# Substitutions in a minibinder against a DUF3231 family protein

The target is a DUF3231 family protein from Eubacteriales.

Target sequence: MKLLEKLEQIGDLGQSKRDLQTELNVFEAGHLWNLLTSRYDVIEVTQVLRNFANDPDLKLVLNQGLKTLKQQVTELEDFISQYGLPLPKRPPASSESTIKVEVITDEYIYRRVLSGIQSFIPVHGLAMVQTTSAKLRQRFLTFLIKELKMYDKFLVYGQLKGWVMEPPAYRV

Starting binder sequence: MKDELLKILEKQYDKAYDKYEKALDKYYERKDSSGDSDNDEELEELDEEVDEAFEEIMFLMKMIYKVKKELK

This is the structural model for those sequences.
């Protein structure tokens, strides 16, 4: 355990739940809600797309992303409950689709997921800079770093498969 | 030499893939049975095992691709 993390835990000792709630502004509550509901949506979409994946490598990368997202959902739900906020309703469990769509190739799946990660990164950046609570700001920083690392790995995977639209080299 | 190197790497990839799948299955089985316990050391060990196997697979995929494209 880092010394800084331990000092932050000590700083929270003696605070009531009401005191923590009064330190949460409307923007911070909104970011918690948005980050959680957005993850519900990403999980649902990713599970649907996974049903169409044929490449074992793609399935594996999607499964790892889903594991991470589900862990982060649990963390966000815990935060929301700790601050005394209501939880949004979870979406229904995903169901199997029997619709066969020829356009849903492994490359299509890759591009949709890559685009989703690219769009989600700035959402975390905004949440972090609009948060003054040290505890929330550190959590949002951790999520942002995780998103950036996931993007880098997913981009490398796409480059290995030849699915990234690479610009030409300047002096090839 | 290229064919021999690829065979070695692909064999290691298959082993890492199998390790990942087994660890992931155990992780979800443990997660489902333990509920939301914060102090489940076994679940955290499984979580690390899954992540480590994933990193090994990503490394092996990169090596296989490099061998196919850069060695002729």
């Amino acid at each position: 355990m880092k010394l800084l993390e331990k000092l932050e835990q000590i700083g929270d000792l003696g605070q009531s739940k009401r005191d923590l709630q009064t330190e949460l502004n409307v923007f911070e509550a909104g970011h918690l809600w948005n980050l959680l509901t957005s993850r519900y949506d990403v999980i649902e979409v990713t599970q649907v797309l996974r049903n169409f994946a044929n490449d074992p490598d793609l399935k594996l990368v999607l499964n790892q992303g889903l594991k991470t997202l589900k862990q982060q959902v649990t963390e966000l739900e815990d935060f929301i409950s700790q601050y005394g906020l209501p939880l949004p309703k979870r979406p229904p469990a995903s169901s199997e689709s029997t619709i066969k769509v020829e356009v849903i190739t492994d490359e299509y799946i890759y591009r949709r997921v890559l685009s989703g990660i690219q769009s989600f990164i700035p959402v975390h950046g905004l949440a972090m800079v609009q948060t003054t609570s040290a505890k929330l700001r550190q959590r949002f920083l951790t999520f942002l770093i995780k998103e950036l690392k996931m993007y880098d790995k997913f981009l490398v995977y796409g480059q290995l498969k030849g699915w990234v639209m690479e610009p030409p080299a300047y002096r090839v | 030499m290229k064919d021999e190197l690829l065979k070695i790497l692909e064999k290691q990839y298959d082993k890492a893939y199998d390790k990942y799948e087994k660890a992931l299955d155990k992780y979800y089985e443990r997660k489902d049975s333990s509920g939301d316990s914060d102090n489940d050391e076994e679940l955290e060990e499984l979580d690390e095992e899954v992540d480590e196997a994933f990193e090994e697979i990503m490394f092996l995929m990169k090596m296989i691709y490099k061998v196919k494209k850069e060695l002729k």

All structures and outcomes here come from computation, not from experiment.

## 1. Glu42Ile

As a variant of the starting design, which is the first reference, Glu42Ile is predicted to bind the target about equally well. Neither side chain makes a lasting target contact from this helix 2 position, which probably explains why trading a charge for a hydrophobic group matters so little.

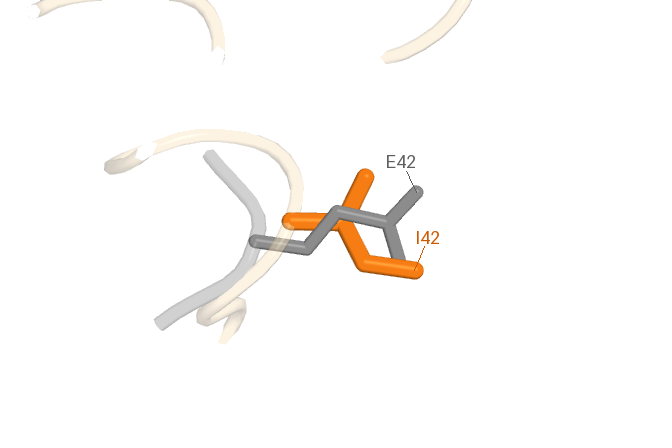
Glu42Ile, with the old side chain in gray and the new in orange; target residues, blue in close-ups, are too distant to appear here. These views use one predicted model apiece and draw its polar contacts as dashes; the description keeps to bonds found in a majority of the models.

## 2. Met61Leu

Met61Leu is a probable wash for predicted binding. On helix 2, methionine rests against target Asp57 and Tyr157, whereas the shorter, branched leucine only grazes target Asp57 and Leu160. Close packing here seems to contribute little.

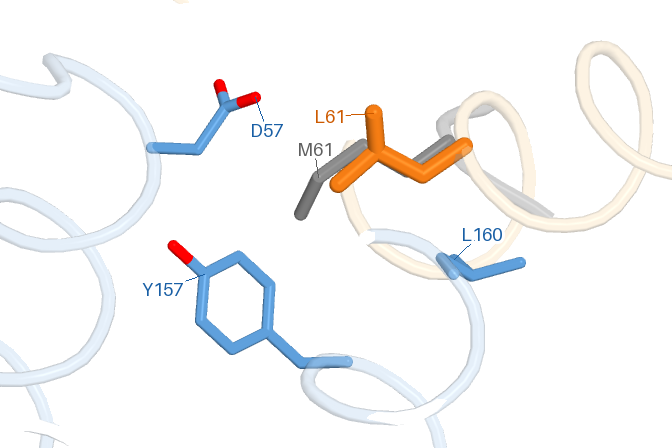
Met61Leu beside target Asp57, Tyr157 and Leu160.

## 3. Met61Trp

In the Met61Trp mutant, modelled recognition of the target is essentially unchanged. The large indole keeps the contacts with target Asp57 and Tyr157 and also reaches Val61 and Leu160, but binder Tyr17 loses its hydrogen bond to the backbone of target Pro56. Gain and loss may cancel, or the position may simply accept hydrophobic groups of various sizes. Met61 stays.

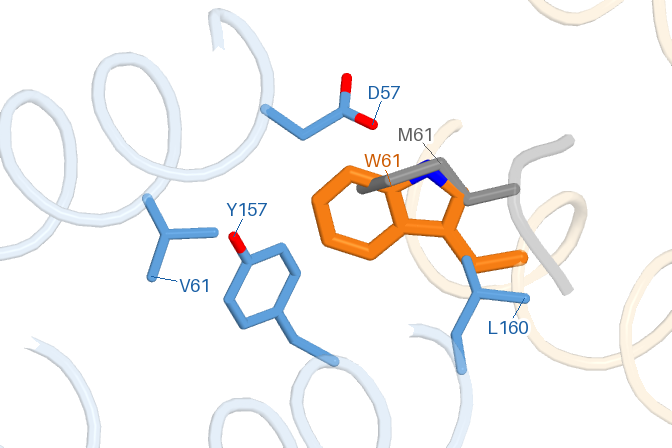
Met61Trp with target Asp57, Val61, Tyr157 and Leu160.

## 4. Lys31Pro + Val50Ala + Asp51Asn + Phe54Tyr

If Lys31Pro + Val50Ala + Asp51Asn + Phe54Tyr is introduced, binding is expected to weaken. On helix 2, Asn51 hydrogen-bonds to target Gln64 and Lys67 but lacks the aspartate's salt bridge to that lysine, and Ala50 gives up most of the valine's packing against it. Binder Tyr54 keeps target Leu60 and Gln64 but loses Val61. Proline removes a glancing contact with target Thr74 and may strain helix 1. Any of these could contribute, and none is kept.

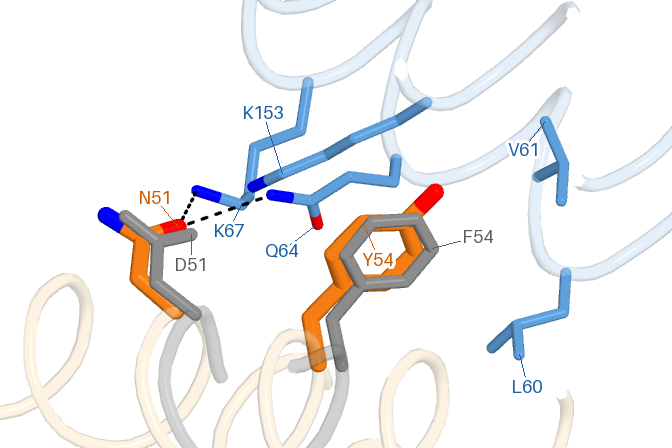
Phe54Tyr and Asp51Asn with target Leu60, Val61, Gln64, Lys67 and Lys153.

## 5. Tyr27Thr + Phe54Asp + Glu55Trp + Met58Tyr

Compared with the reference, Tyr27Thr + Phe54Asp + Glu55Trp + Met58Tyr is a far weaker predicted binder. The mutant cannot be placed reliably on the target, so only the old contacts offer clues. Binder Tyr27 engages target Lys67 and Gln71, Phe54 covers target Leu60, Val61 and Gln64, Glu55 pairs with target Lys153, and Met58 just brushes the surface. Putting aspartate against a hydrophobic patch is plausibly costly, though its effect is not isolated.

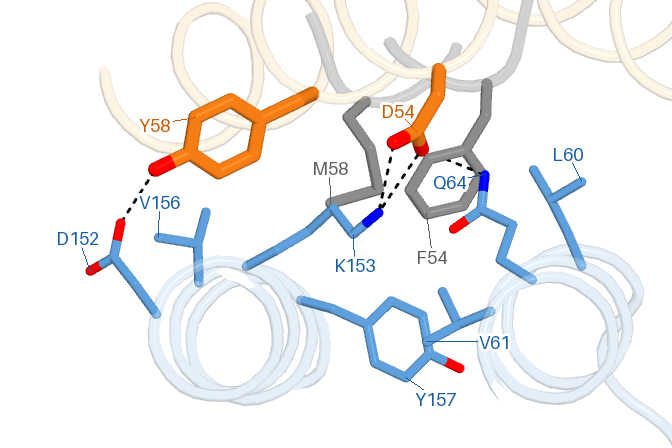
Phe54Asp and Met58Tyr among target residues including Leu60, Val61, Gln64, Lys153 and Val156.

## 6. Glu55Lys

Glu55Lys probably impairs binding, according to the prediction. The glutamate on helix 2 forms a salt bridge with target Lys153, while the lysine finds no stable partner. Reversing the charge removes an attraction and may add repulsion, suggesting that this part of the target prefers an acid opposite it.

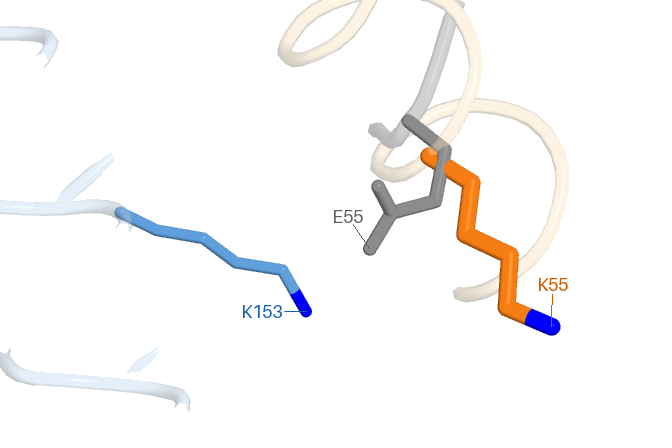
Glu55Lys and target Lys153.

## 7. Tyr20Phe + Tyr27Phe + Asp38Ser + Asp47Ala

In the Tyr20Phe + Tyr27Phe + Asp38Ser + Asp47Ala mutant, predicted recognition of the target is better, and it becomes the reference. Without their hydroxyls, the helix 1 rings lose hydrogen bonds to target Gln64 and Gln71 but still pack: Phe20 against target Leu60, Asn63 and Gln64, and Phe27 against target Lys67 and Gln71. On helix 2, Ala47 exchanges a salt bridge to target Lys67 and a hydrogen bond to Gln71 for a backbone hydrogen bond to that lysine.

In the binder's loop, Asp38 sits near the like-charged target Asp78. Serine instead hydrogen-bonds to that acid through both side chain and backbone, and touches target Glu75. Elsewhere, binder Lys31 gains a hydrogen bond to target Thr74, and binder Asp36 pairs with target Arg90 while approaching the like charge of Glu77. Replacing repulsion with hydrogen bonds is an attractive explanation, but no single substitution can take the credit.

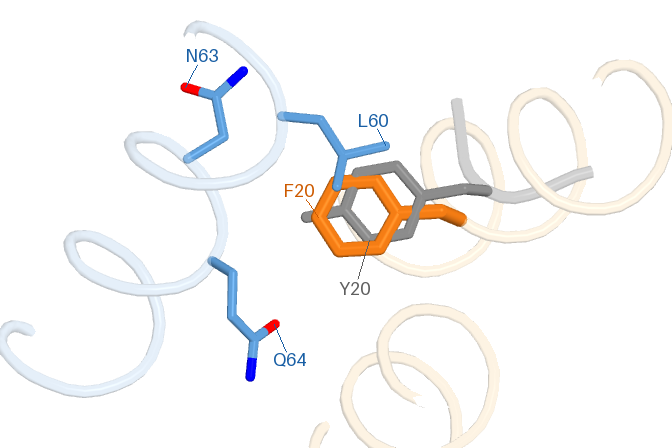
Tyr20Phe with target Leu60, Asn63 and Gln64.

## 8. Met58Arg

With Met58Arg in the binder, binding is predicted to weaken sharply. In the current reference, this helix 2 methionine lies against target Lys153 and Val156; with arginine, no dependable arrangement of the complex emerges. A positive charge is probably ill suited to a site formed by a lysine and a valine.

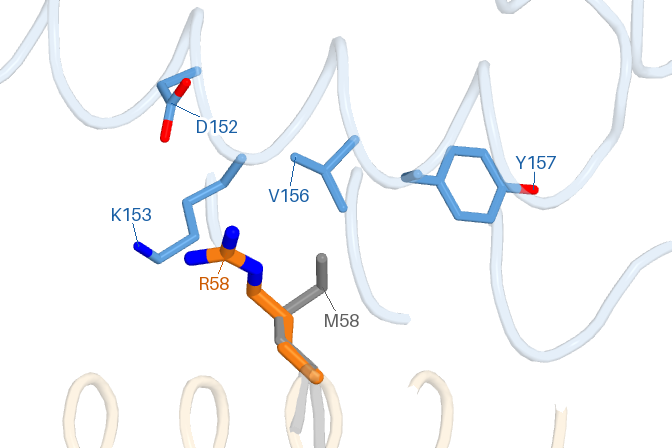
Met58Arg, overlaid on the reference's pose, with target Asp152, Lys153, Val156 and Tyr157.

## 9. Tyr13Ala

As a variant of the reference, Tyr13Ala is computed to be a much weaker binder. The tyrosine on helix 1 hydrogen-bonds to target Asp57, and the mutant's position on the target is uncertain. Alanine removes both the hydroxyl and the ring, so the loss could reflect the missing bond, the missing bulk or both.

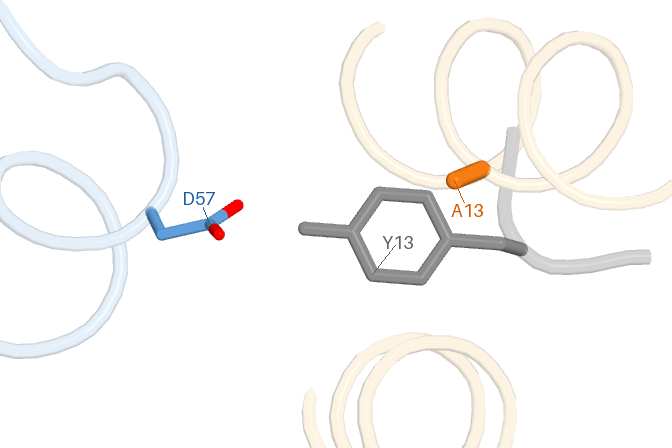
Tyr13Ala and target Asp57.

## 10. Asp51Phe

For Asp51Phe, the prediction is a severe impairment of binding. From helix 2, the aspartate hydrogen-bonds to target Gln64 and forms salt bridges with target Lys67 and Lys146. The mutant has no well-defined binding mode. Phenylalanine can supply none of those polar interactions, and its ring may also crowd the site.

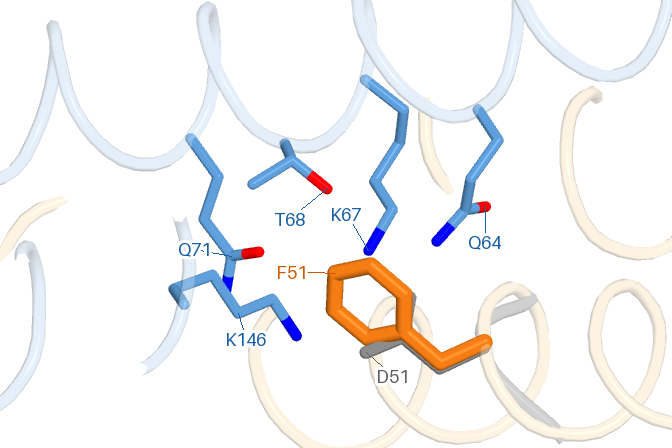
Asp51Phe, overlaid on the reference's pose, with target Gln64, Lys67, Thr68, Gln71 and Lys146.

## 11. Asp36Leu

In the Asp36Leu mutant, predicted recognition is intact but no better, so the reference stands. This loop residue loses both its salt bridge to target Arg90 and its unfavorable proximity to target Glu77, changes that may offset each other. Leucine only skims target Thr74. Binder Tyr28 gains packing on target Lys67 and a hydrogen bond to its backbone, and binder Ser38 meets target Thr74, without evident benefit.

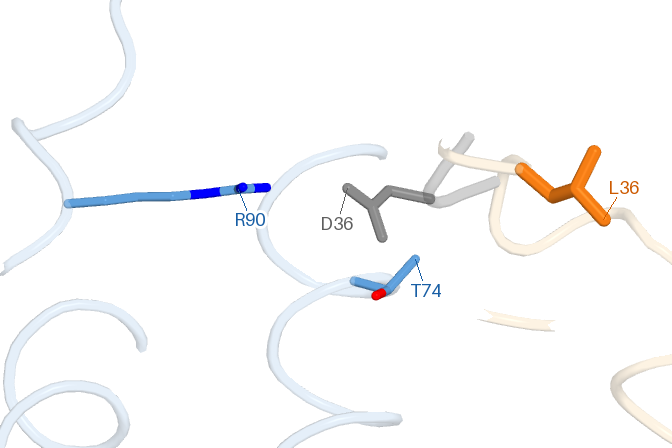
Asp36Leu with target Thr74 and Arg90.

## 12. Ala47Gly

If Ala47Gly is introduced, binding is expected to stay about the same. The hydrogen bond from this helix 2 position to target Lys67 uses the binder's backbone, so glycine preserves it, and binder Tyr28 gains packing on the same lysine. The methyl group appears dispensable, although the reference keeps alanine.

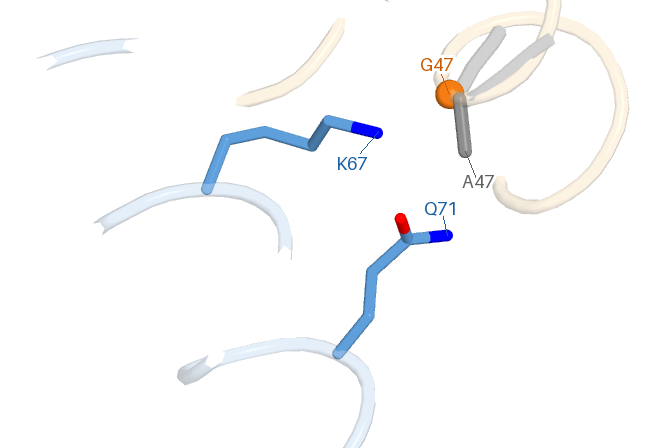
Ala47Gly with target Lys67 and Gln71.

## 13. Lys62Phe

Relative to the reference, Lys62Phe is a far poorer binder in the prediction. The helix 2 lysine leans on target Val156, while the mutant cannot be positioned with any certainty. That contact does not explain so large a loss, since phenylalanine would ordinarily suit a neighboring valine.

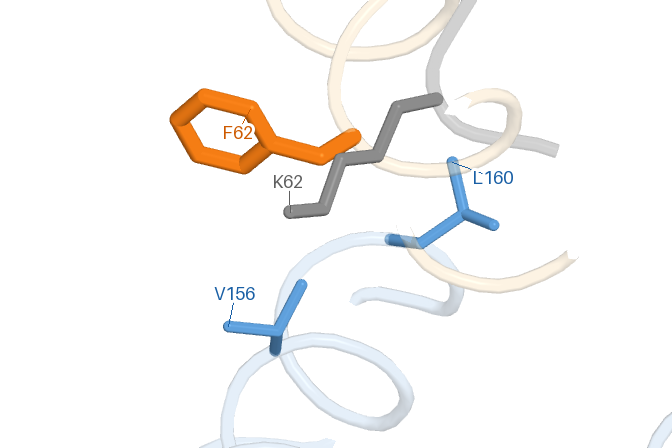
Lys62Phe beside target Val156 and Leu160.

## 14. Met58Phe

Met58Phe is a probable improvement in modelled binding and is carried into the reference. Like methionine, the ring sits against target Lys153 and Val156. A flat, less flexible hydrophobic group may cover the valine and the lysine's aliphatic stem better, a reading consistent with the poor showing of arginine here. Binder Tyr28 also gains packing on target Lys67 and a hydrogen bond to its backbone, but the same contacts bring no net gain with Asp36Leu.

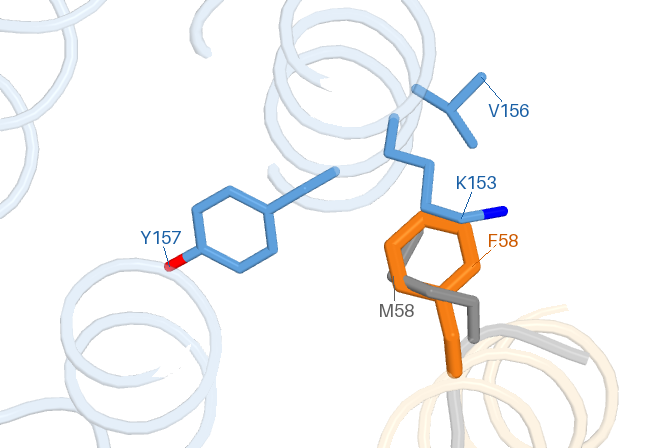
Met58Phe with target Lys153, Val156 and Tyr157.

## 15. Tyr17Met + Met61Arg + Lys62Trp + Tyr65Glu

In the Tyr17Met + Met61Arg + Lys62Trp + Tyr65Glu mutant, computed recognition is far poorer, and the complex is too uncertain to assign new contacts. In the reference, Tyr17 on helix 1 covers target Pro56 and Leu60 and hydrogen-bonds to the proline's backbone. On helix 2, Met61 meets target Asp57 and Leu160, Lys62 meets target Val156, and Tyr65 meets target Leu160. New charges beside that leucine may hurt, but an aromatic residue at binder position 62 is already damaging alone in Lys62Phe, so the cause remains open.

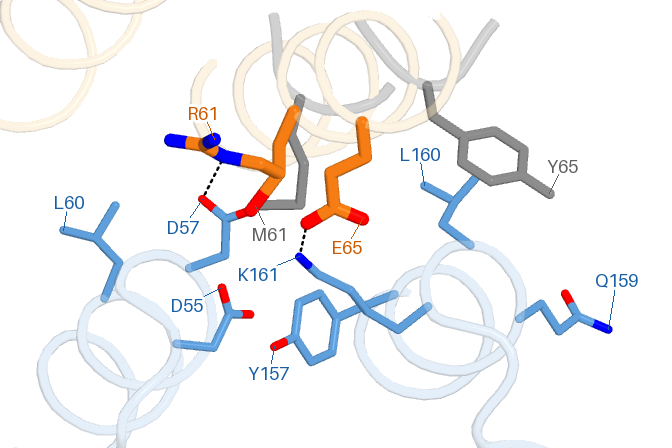
Met61Arg and Tyr65Glu among target residues including Asp57, Leu60, Tyr157 and Leu160.

## 16. Ile57Thr

When Ile57Thr is introduced, binding is predicted to improve, making this mutant the reference. Both β-branched side chains reach from helix 2 to target Leu60. The differences lie nearby, where binder Phe58 gains contact with target Val61 and binder Met61 leaves target Leu160. The smaller threonine may let the helix settle differently, though its own contact does not account for the gain.

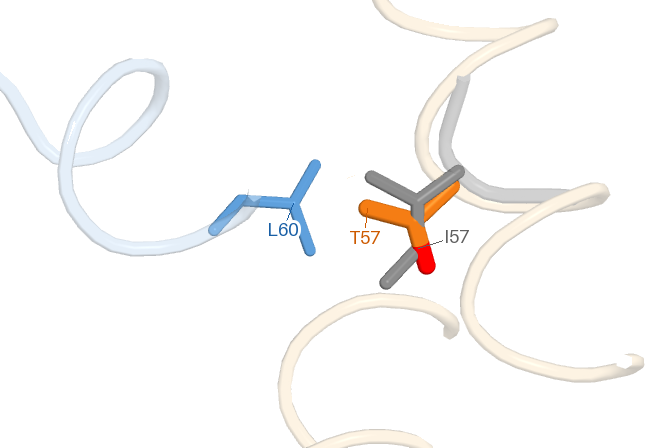
Ile57Thr and target Leu60.

## 17. Leu24Ile

As a variant of the reference, Leu24Ile is expected to be an equally effective binder. Either isomer on helix 1 lies against target Asn63 and Lys67, so the position of the branch seems unimportant. Leucine is retained.

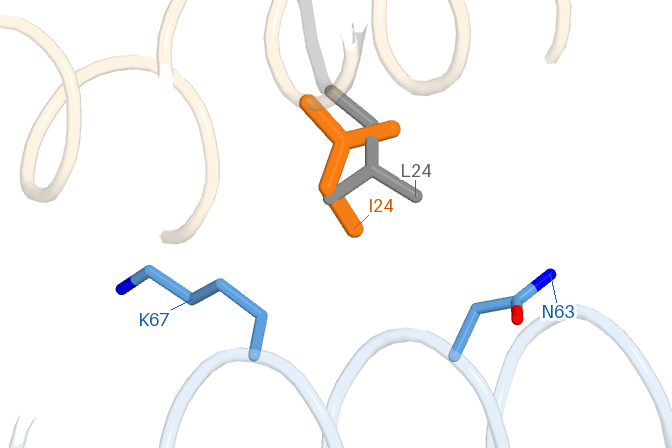
Leu24Ile with target Asn63 and Lys67.

## 18. Asp36His + Ser38Tyr + Asp51Thr + Phe54Tyr

Asp36His + Ser38Tyr + Asp51Thr + Phe54Tyr is a probable setback for predicted binding and is not kept. In the loop, His36 makes only faint contacts, as the aspartate does. Binder Tyr38 keeps the backbone hydrogen bond to target Asp78 and loses the side-chain one, while reaching target Glu75 and hydrogen-bonding to Arg139. On helix 2, Tyr54 retains the phenylalanine's partners, and Thr51 hydrogen-bonds to target Gln64 and Lys67 without a salt bridge. Mutant 4 also lacks that bridge, which points to the charge, but both carry Phe54Tyr and other substitutions too.

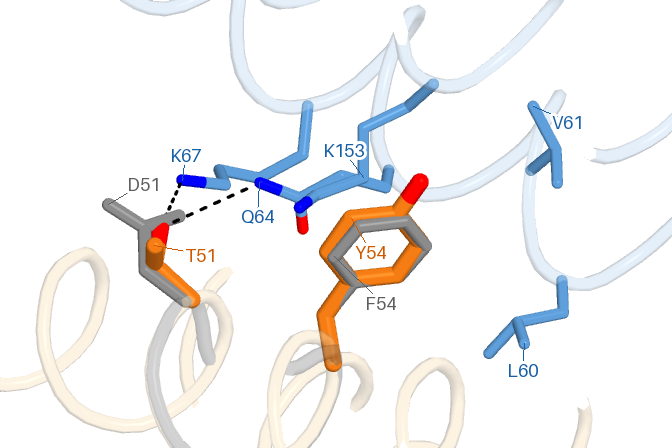
Phe54Tyr and Asp51Thr with target Leu60, Val61, Gln64, Lys67 and Lys153.

## The final design and what the predictions favor

The best design is mutant 16, which carries Tyr20Phe + Tyr27Phe + Asp38Ser + Asp47Ala + Ile57Thr + Met58Phe. Its interface is confidently modelled, and it is predicted to bind far better than the starting design.

Final sequence: MKDELLKILEKQYDKAYDKFEKALDKFYERKDSSGDSSNDEELEELAEEVDEAFEETFFLMKMIYKVKKELK

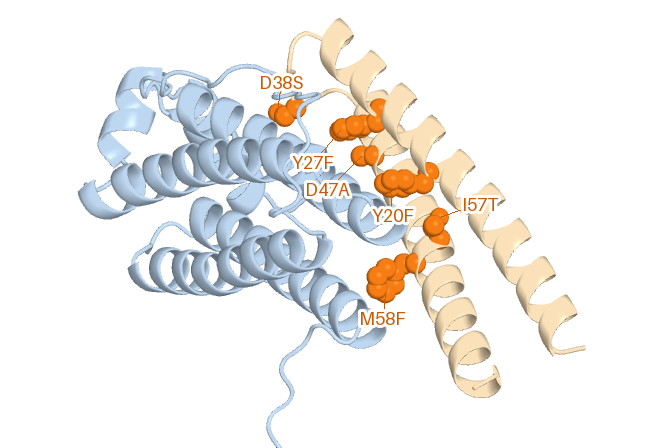
The final complex, with the target in pale blue, the binder in pale orange and side chains that differ from the start as orange spheres.

The predictions favor aromatic and aliphatic packing along the target's helices. Binder Tyr17, Phe20, Leu24 and Phe27 follow the target from Pro56 to Gln71, while binder Phe54 and Phe58 together cover target Leu60, Val61, Lys153 and Val156. Phenylalanine at binder position 58 and the smaller threonine at 57 each help as single substitutions. The binder's Phe20, Phe27, Ser38 and Ala47 are supported only as a group, with the serine offering hydrogen bonds to target Asp78.

Among polar contacts, the predictions favor binder Tyr13 opposite target Asp57, and acids at binder positions 51 and 55 opposite target Lys67 and Lys153. Binder positions 24, 36, 42 and 61 tolerate the hydrophobic replacements tried singly, and 47 accepts glycine. The binder changes to avoid are truncating Tyr13, replacing Asp51 with a bulky hydrophobic group, placing a positive charge at 55 or 58, and exchanging Lys62 for an aromatic ring.